# VH and VL replacements in an Fv against an anti-sigma factor antagonist

The target is an anti-sigma factor antagonist from Mycobacteriales.

Target sequence: MDLLAVEHEVRQDTVVVRAKGDVDSSTVEQLVVHLAAAMQLAATHPARLVVIDLQPVTFFGSAGLNAVLECHEQGMAAGTSVRLVADHGQLLAPIQVTELDRIFEIYPTLAGALRPGKPGEHDLEDVERPR

Starting Fv, numbered sequentially along each chain: VH: EVQLVQSGAEVKKPGESLKISCKGSGYPFHIDGIGWVRQMPGKGLEWMGIIFPFISRTRYSPSFQGQVTISADKSITTAYLQWSSLKASDTAMYYCARFTFRYGTGALDLWGQGTLVTVSS VL: DIVMTQTPLSSPVTLGQPASISCRSSQSVQDNRGNNALSWLQQRPGQPPRLLIYEASNRFSGVPDRFSGSGAGTDFTLKISRVEAEDVGVYYCMQTRQFPPTFGGGTKVEIK

Computed backbone of the complex, before any changes:
Amino acid sequence: MDLLAVEHEVRQDTVVVRAKGDVDSSTVEQLVVHLAAAMQLAATHPARLVVIDLQPVTFFGSAGLNAVLECHEQGMAAGTSVRLVADHGQLLAPIQVTELDRIFEIYPTLAGALRPGKPGEHDLEDVERPR
Amino acid sequence: EVQLVQSGAEVKKPGESLKISCKGSGYPFHIDGIGWVRQMPGKGLEWMGIIFPFISRTRYSPSFQGQVTISADKSITTAYLQWSSLKASDTAMYYCARFTFRYGTGALDLWGQGTLVTVSS
Amino acid sequence: DIVMTQTPLSSPVTLGQPASISCRSSQSVQDNRGNNALSWLQQRPGQPPRLLIYEASNRFSGVPDRFSGSGAGTDFTLKISRVEAEDVGVYYCMQTRQFPPTFGGGTKVEIK
Repeated sequence: MDLLAVEHEVRQDTVVVRAKGDVDSSTVEQLVVHLAAAMQLAATHPARLVVIDLQPVTFFGSAGLNAVLECHEQGMAAGTSVRLVADHGQLLAPIQVTELDRIFEIYPTLAGALRPGKPGEHDLEDVERPR
Repeated sequence: EVQLVQSGAEVKKPGESLKISCKGSGYPFHIDGIGWVRQMPGKGLEWMGIIFPFISRTRYSPSFQGQVTISADKSITTAYLQWSSLKASDTAMYYCARFTFRYGTGALDLWGQGTLVTVSS
Repeated sequence: DIVMTQTPLSSPVTLGQPASISCRSSQSVQDNRGNNALSWLQQRPGQPPRLLIYEASNRFSGVPDRFSGSGAGTDFTLKISRVEAEDVGVYYCMQTRQFPPTFGGGTKVEIK
């Protein structure tokens, strides 16, 4: 039906948001709604962690970057960590060209992003991804 | 109807300031980057820098860092290239182009018509 | 910066004959998925550039099939199978593997 499908769920005190398809200006509201819900849910769990799984995304441009950046900024204000799962060039290139890889915690796998908090381990500011 | 329209040709003296514009229409302006490309008379293309308007992030090629300012105003779908003090060596054609990730890991798929800037005493 | 070197600088071609343009990069423009971040642009006399080829070999919308791109890593070629009068202009390769994007020096195609 739509070019983008988004869902979220709680897994062991972590809220996981998963997006599949194209994230652009015509579809991004679906992502924004789920990120807002995920932030509210994460605040009620001890981990205070939102993981945004972008592996099923086929296009990720400026609209998607903005949505994720706003989610990250809300998390900083609320004491909630935000981690991204991204593993391919269509996803990583926009993040790297804008230098948002200096801000975002990016993991190549969902399993890696779900590991309990090791502050700063995956927050590397000067890397060309991936890890 | 999808287009980038640049401001008109400029004739200036060394030391003067200048701000040229690139207006996007017919597409969601804030989604893609706007790059600026210089072409000196009879020469090739040189990348100057890029802005991503949705997050107000700007990156410059090393040789243009500190030489120009790139900015955008999303409310009027316009990007800008600006000099605080022009030099004769700034005489060139200046293009804006849309940088999109729809074509691989980035391509310049839409170009403005160019703005000729002439700087002479 | 990745240096892009084009040859030849000028390619005078008889109408209807092929033209071949080479682009070589100082380091690989291939990403970790095997994609080549290499574009070809055409600039006709008095006009802005336009996109011809992206990802080394994909024709952009509206580009005639007489244009083809090939190559990988550091060595790329643009071919025009049968040059037409409207193909006169300067052709540039451009890499987007690393910031800043960089252009080749250009190859002028002209009818002799």

All structures and binding effects here are computed rather than measured, and the predictions may be mistaken.

## Step 1: VH Thr105 to Leu

VH Thr105, in CDR-H3, rests against target Ala93. With Leu in its place, the binder is predicted to bind more avidly than the parent sequence, which is the best design so far and here the starting Fv.

Leucine lies against target Gly89 instead, about a helical turn away. Its longer, nonpolar side chain probably covers this stretch of helix better than threonine does. The replacement is carried forward.

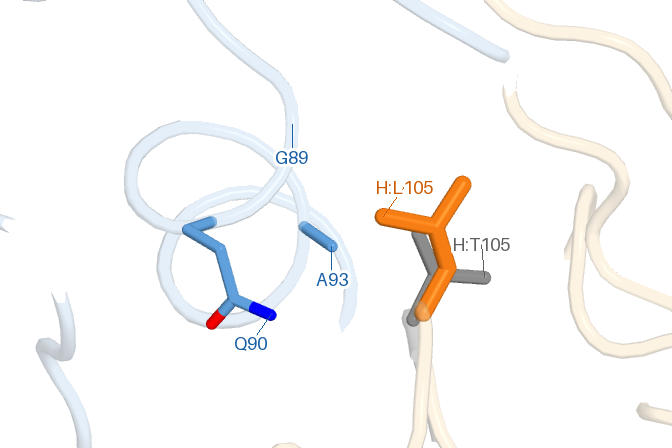
VH Thr105 to Leu, with the old side chain in gray, the new one in orange, and target Gly89, Gln90 and Ala93 in blue. Only one of the repeated predictions is pictured each time, with dashes for its possible hydrogen bonds; the text follows the consensus of the predictions, so the two can differ.

## Step 2: VL Arg33 to Gln

VL Arg33, in CDR-L1, forms a salt bridge with target Asp87 and touches target His88. Gln yields a binder expected to grip the target about as firmly as the parent sequence does.

Glutamine keeps the histidine contact but gives up the salt bridge, which suggests that the charge pair contributes little. The parent sequence stays.

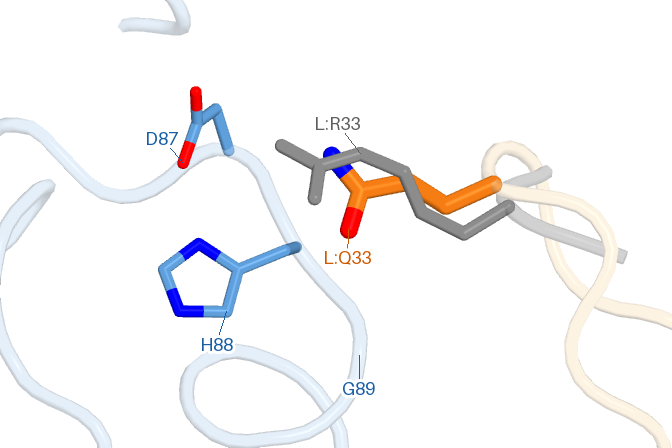
VL Arg33 to Gln beside target Asp87, His88 and Gly89.

## Step 3: VH Gly104 to Tyr

VH Gly104, in CDR-H3, hydrogen-bonds through its backbone to target Gln90. In the prediction, the Tyr variant looks like a far worse binder than the parent sequence.

The complex cannot be modelled reliably, so the new contacts are unknown. The loop may need glycine's small size or its backbone freedom. Glycine is retained.

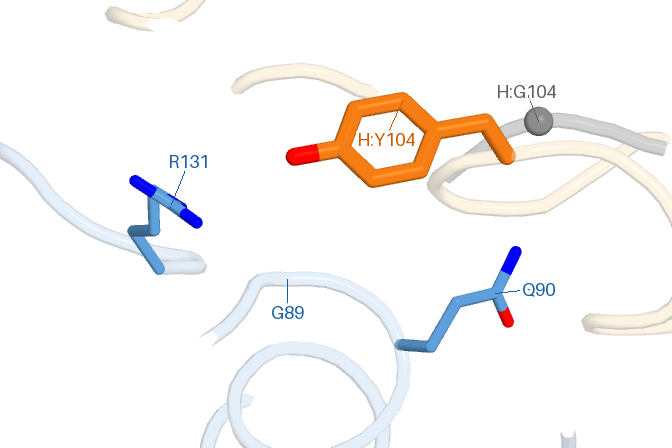
VH Gly104 to Tyr with target Gly89, Gln90 and Arg131.

## Step 4: VH Phe101 to Tyr and VL Gln98 to Trp

VH Phe101, in CDR-H3, sits on target Ala93, Pro94 and Val97, while VL Gln98, in CDR-L3, grazes target Pro130 and Arg131. The computed outcome for Tyr and Trp together, relative to the parent sequence, is a large loss of binding.

No dependable structure emerges. A hydroxyl could be costly to bury on that nonpolar patch, or tryptophan could be too bulky, but the two effects cannot be separated. Neither replacement is kept.

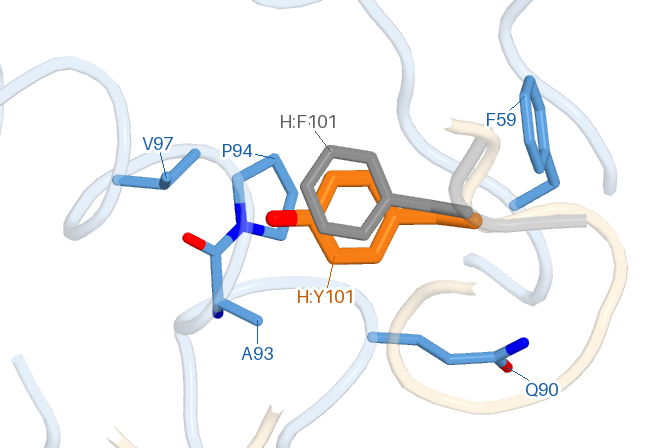
VH Phe101 to Tyr with target Phe59, Gln90, Ala93, Pro94 and Val97.

## Step 5: VH Pro28 to Thr and VH His30 to Asp

In CDR-H1, VH Pro28 has no lasting contact with the target, and VH His30 only brushes target Ser25. Carrying Thr and Asp at these positions, the binder is predicted to attach more firmly than the parent sequence.

Threonine also stays clear of the target, and VH Asp30 lies near the like charge of target Asp24, so neither side chain's contacts explain the gain. Nearby, VH Asp32 gains hydrogen bonds to target Ser62, while VH Phe101 loses touch with target Ala93. The loop may settle more favorably, though neither replacement can be credited alone. Both are carried forward.

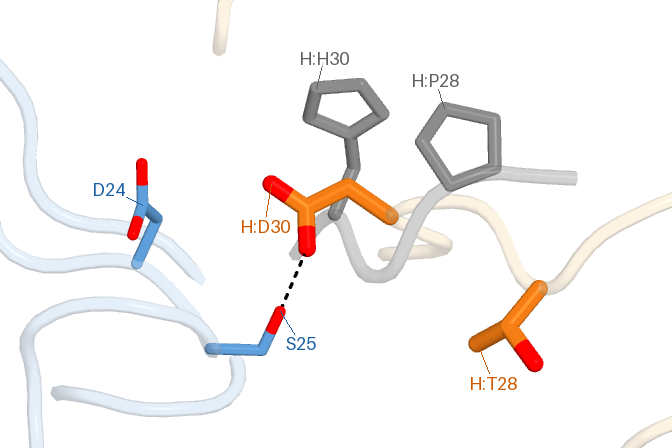
VH Pro28 to Thr and VH His30 to Asp with target Asp24 and Ser25.

## Step 6: VH Ile31 to Asp

In the current parent sequence, VH Ile31 of CDR-H1 makes only glancing contact with target Ser62. The modelled consequence of Asp for complex formation is a gain.

Aspartate hydrogen-bonds to both the backbone and side chain of target Ser25, and lies against target Asp24 despite their shared charge. In CDR-H2, VH Phe54 gains contact with target Ala63 and Asn66, and VH Arg57 bonds to the backbone of target Thr98. VH Asp30 is no longer close to target Asp24, and VH Asp32 loses its bonds to target Ser62. A short hydrogen-bond acceptor seems to suit this polar target loop well enough to outweigh the repulsion. The replacement is carried forward.

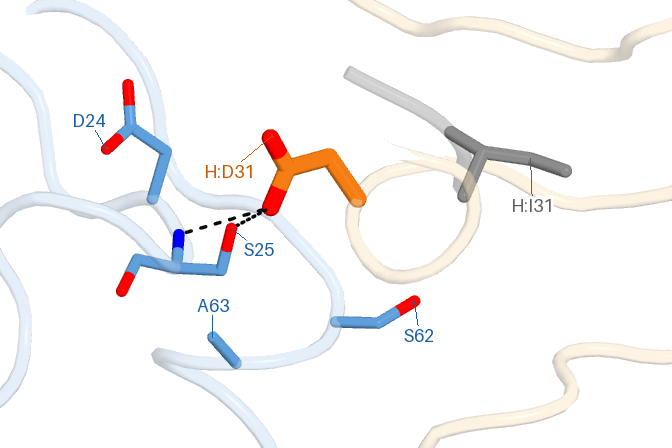
VH Ile31 to Asp, with the old binder laid onto the new pose, beside target Asp24, Ser25, Ser62 and Ala63.

## Step 7: VL Arg97 to Ile

VL Arg97, in CDR-L3, lies against target Glu128 and forms a salt bridge with it. The binder with Ile is expected to bind about as avidly as the parent sequence.

Isoleucine makes no persistent contact, and VL Asn32 also lets go of target Glu128, while VH Leu105 picks up target Gln90. The glutamate lies in the target's C-terminal tail, where contacts may be worth little. The parent sequence is unchanged.

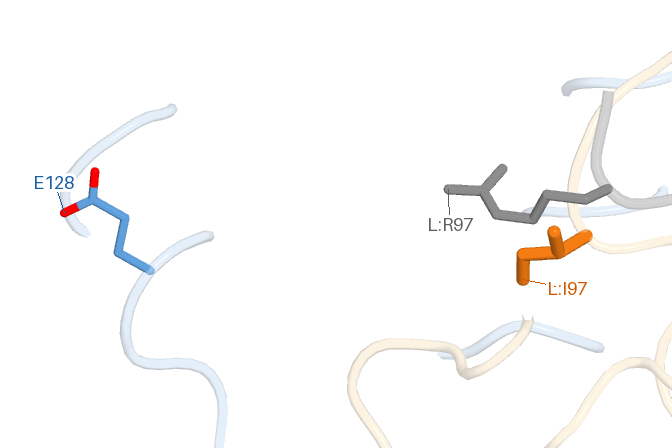
VL Arg97 to Ile with target Glu128.

## Step 8: VL Arg33 to Asn and VL Arg97 to Leu

VL Arg33 now hydrogen-bonds to the backbone of target Asp87, and VL Arg97 pairs with target Glu128. Replacing them with Asn and Leu yields a binder predicted to grip about as firmly as the parent sequence.

Asparagine only skims target Asp87, His88 and Gly89. Leucine holds no stable contact, and VL Asn32 again releases target Glu128. Both arginines appear dispensable, but the replacements offer no advantage and are not kept.

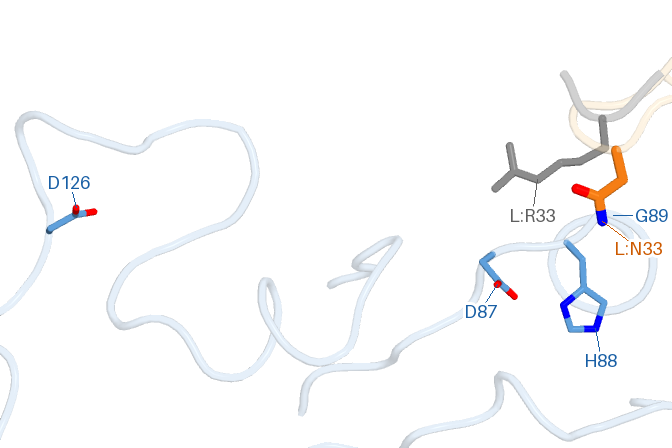
VL Arg33 to Asn with target Asp87, His88, Gly89 and Asp126.

## Step 9: VH Arg102 to Ala and VH Gly104 to His

In CDR-H3, VH Arg102 forms a salt bridge with target Asp24 and leans on target Phe59, while VH Gly104 lightly touches target Gln90. As modelled, the variant with Ala and His looks like a far worse binder than the parent sequence.

Alanine loses the salt bridge and scarcely reaches the phenylalanine. Histidine contacts and hydrogen-bonds to target Gln90, but VH Ile55 comes off target Leu65 and VH Phe101 off target Ala93. Losing the arginine is a plausible cause, and so is losing the glycine, given step 3. Both replacements are dropped.

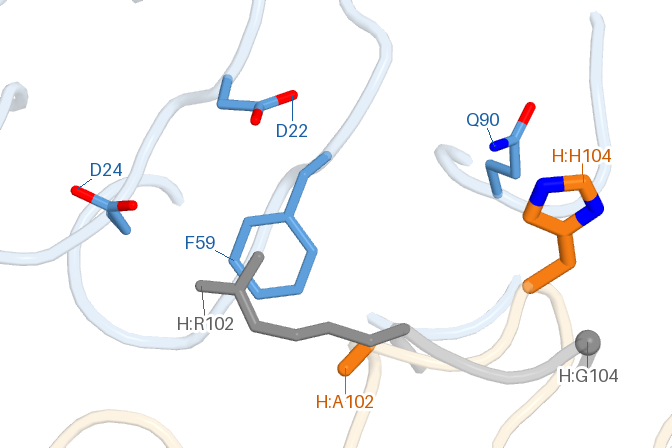
VH Arg102 to Ala and VH Gly104 to His with target Asp22, Asp24, Phe59 and Gln90.

## Step 10: VH Asp31 to Arg

VH Asp31 hydrogen-bonds to target Ser25 and sits against target Asp24. Compared with the parent sequence, the predicted binding outcome for Arg is a large loss.

Although its charge is complementary, arginine forms no salt bridge with target Asp24. It touches target Ser25 without the former hydrogen bonds, and its backbone bonds to target Ser62. VL Asn32 also loses target Glu128. Side-chain length and hydrogen-bond geometry probably matter more here than charge pairing. Aspartate stays.

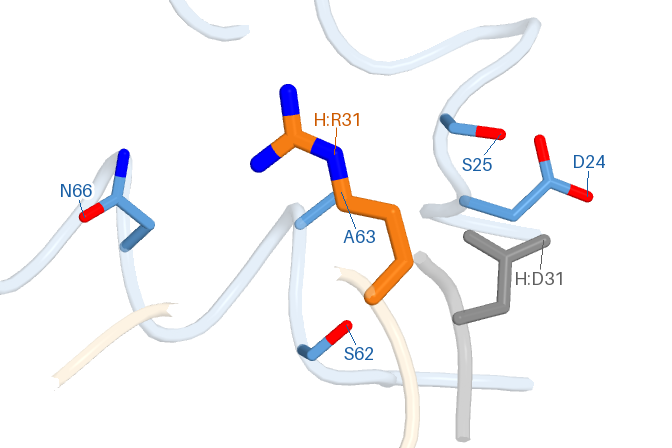
VH Asp31 to Arg with target Asp24, Ser25, Ser62, Ala63 and Asn66.

## Step 11: VL Arg33 to Gln and VL Arg97 to Leu

These VL arginines engage the backbone of target Asp87 and the side chain of target Glu128, respectively. Carrying Gln and Leu, the binder is expected to attach about as firmly as the parent sequence.

Glutamine preserves the backbone bond and touches target His88, while leucine finds no regular partner. The salt bridge to the tail again seems to add little. The parent sequence stands.

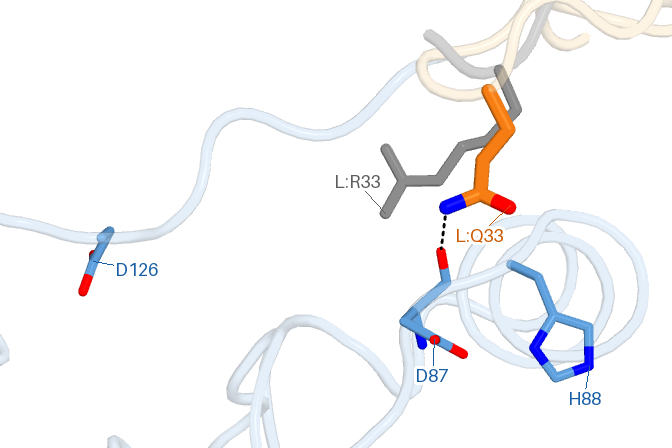
VL Arg33 to Gln with target Asp87, His88 and Asp126.

## Step 12: VH Arg102 to Trp and VL Asp31 to Ser

VH Arg102 pairs with target Asp24 and contacts target Phe59. VL Asp31, in CDR-L1, just reaches target Gly89 and Glu128. For complex formation, Trp and Ser together bring a large computed loss against the parent sequence.

Tryptophan spreads over target Asp22, Asp24 and Phe59 but cannot form a salt bridge. Serine has no consistent contact, and VL Asn32 loses target Glu128. Covering acidic residues without a countercharge is the likelier cause, consistent with step 9, although neither step isolates the arginine. Neither replacement is kept.

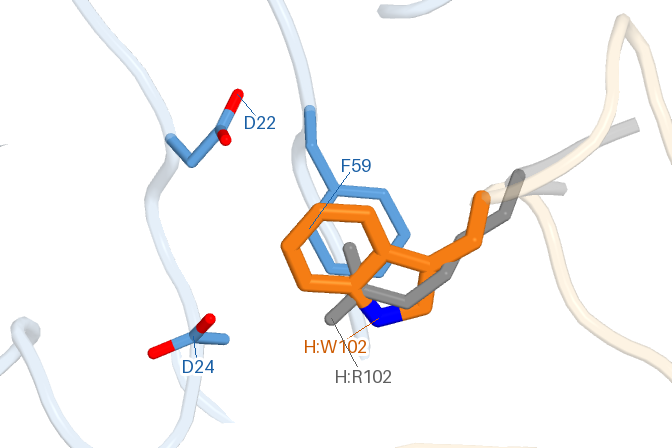
VH Arg102 to Trp with target Asp22, Asp24 and Phe59.

## Step 13: VL Arg33 to Asn

VL Arg33, bonded to the backbone of target Asp87, is replaced on its own here. The binder with Asn is predicted to bind about as avidly as the parent sequence.

Asparagine makes the same backbone bond and rests on target His88, so a neutral amide apparently serves as well as arginine. The parent sequence is retained.

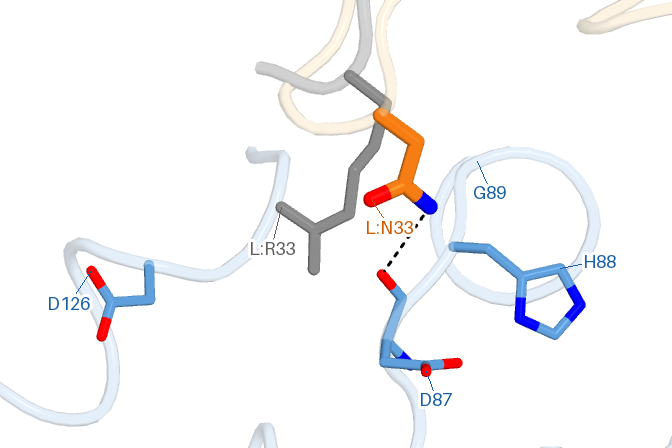
VL Arg33 to Asn beside target Asp87, His88, Gly89 and Asp126.

## Step 14: VL Arg97 to Lys

VL Arg97 holds its salt bridge with target Glu128. Lys yields a binder whose modelled grip is about as firm as that of the parent sequence.

Lysine keeps the charge but makes no sustained contact. VL Asn32 trades target Glu128 for a bond to the backbone of target Asp87, and the VH Gly104 backbone bonds to target Gln90. As with Ile and Leu, the position seems tolerant. The replacement is not carried forward.

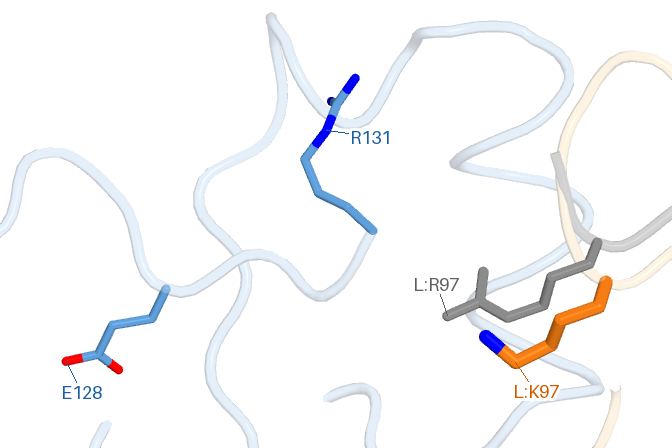
VL Arg97 to Lys with target Glu128 and Arg131.

## The combined VH replacements

The best design carries VH Pro28 to Thr, His30 to Asp, Ile31 to Asp and Thr105 to Leu, with VL unchanged. It is predicted to bind far better than the starting Fv, and its interface is modelled with confidence.

Best sequence: VH: EVQLVQSGAEVKKPGESLKISCKGSGYTFDDDGIGWVRQMPGKGLEWMGIIFPFISRTRYSPSFQGQVTISADKSITTAYLQWSSLKASDTAMYYCARFTFRYGLGALDLWGQGTLVTVSS VL: DIVMTQTPLSSPVTLGQPASISCRSSQSVQDNRGNNALSWLQQRPGQPPRLLIYEASNRFSGVPDRFSGSGAGTDFTLKISRVEAEDVGVYYCMQTRQFPPTFGGGTKVEIK

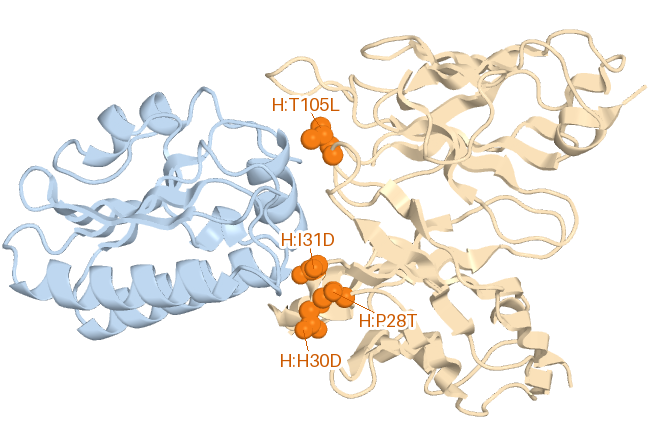
The whole complex, with the target in pale blue, the binder in pale orange and the side chains that differ from the start as orange spheres.

## What this target wants from a binder

The predictions favor an interface carried by VH around a largely nonpolar center. VH Phe101 covers target Ala93, Pro94 and Val97, and VH Phe52 meets target Val97 and Thr98. VH Phe54 and Ile55 line the target helix from Ser62 to Asn66. VH Arg57 and Arg59 bond to the target backbone, and the latter pairs with target Glu99. These CDR-H2 residues are never varied, so their importance is inferred from contacts alone.

Around that center, the predictions favor a short hydrogen-bond acceptor, Asp, at VH 31 facing target Ser25, along with the pair VH Thr28 and Asp30. In CDR-H3 they favor a positive Arg at VH 102 facing target Asp24, Gly at VH 104 and a nonpolar Leu at VH 105. VL 33 accepts Arg, Gln or Asn, and VL 97 accepts basic or aliphatic residues, with little change in predicted binding.

The clearest choices to avoid are Arg at VH 31 and Tyr at VH 104. Removing VH Arg102 is also disfavored, as is combining VH Tyr101 with VL Trp98, though that evidence comes only from paired replacements.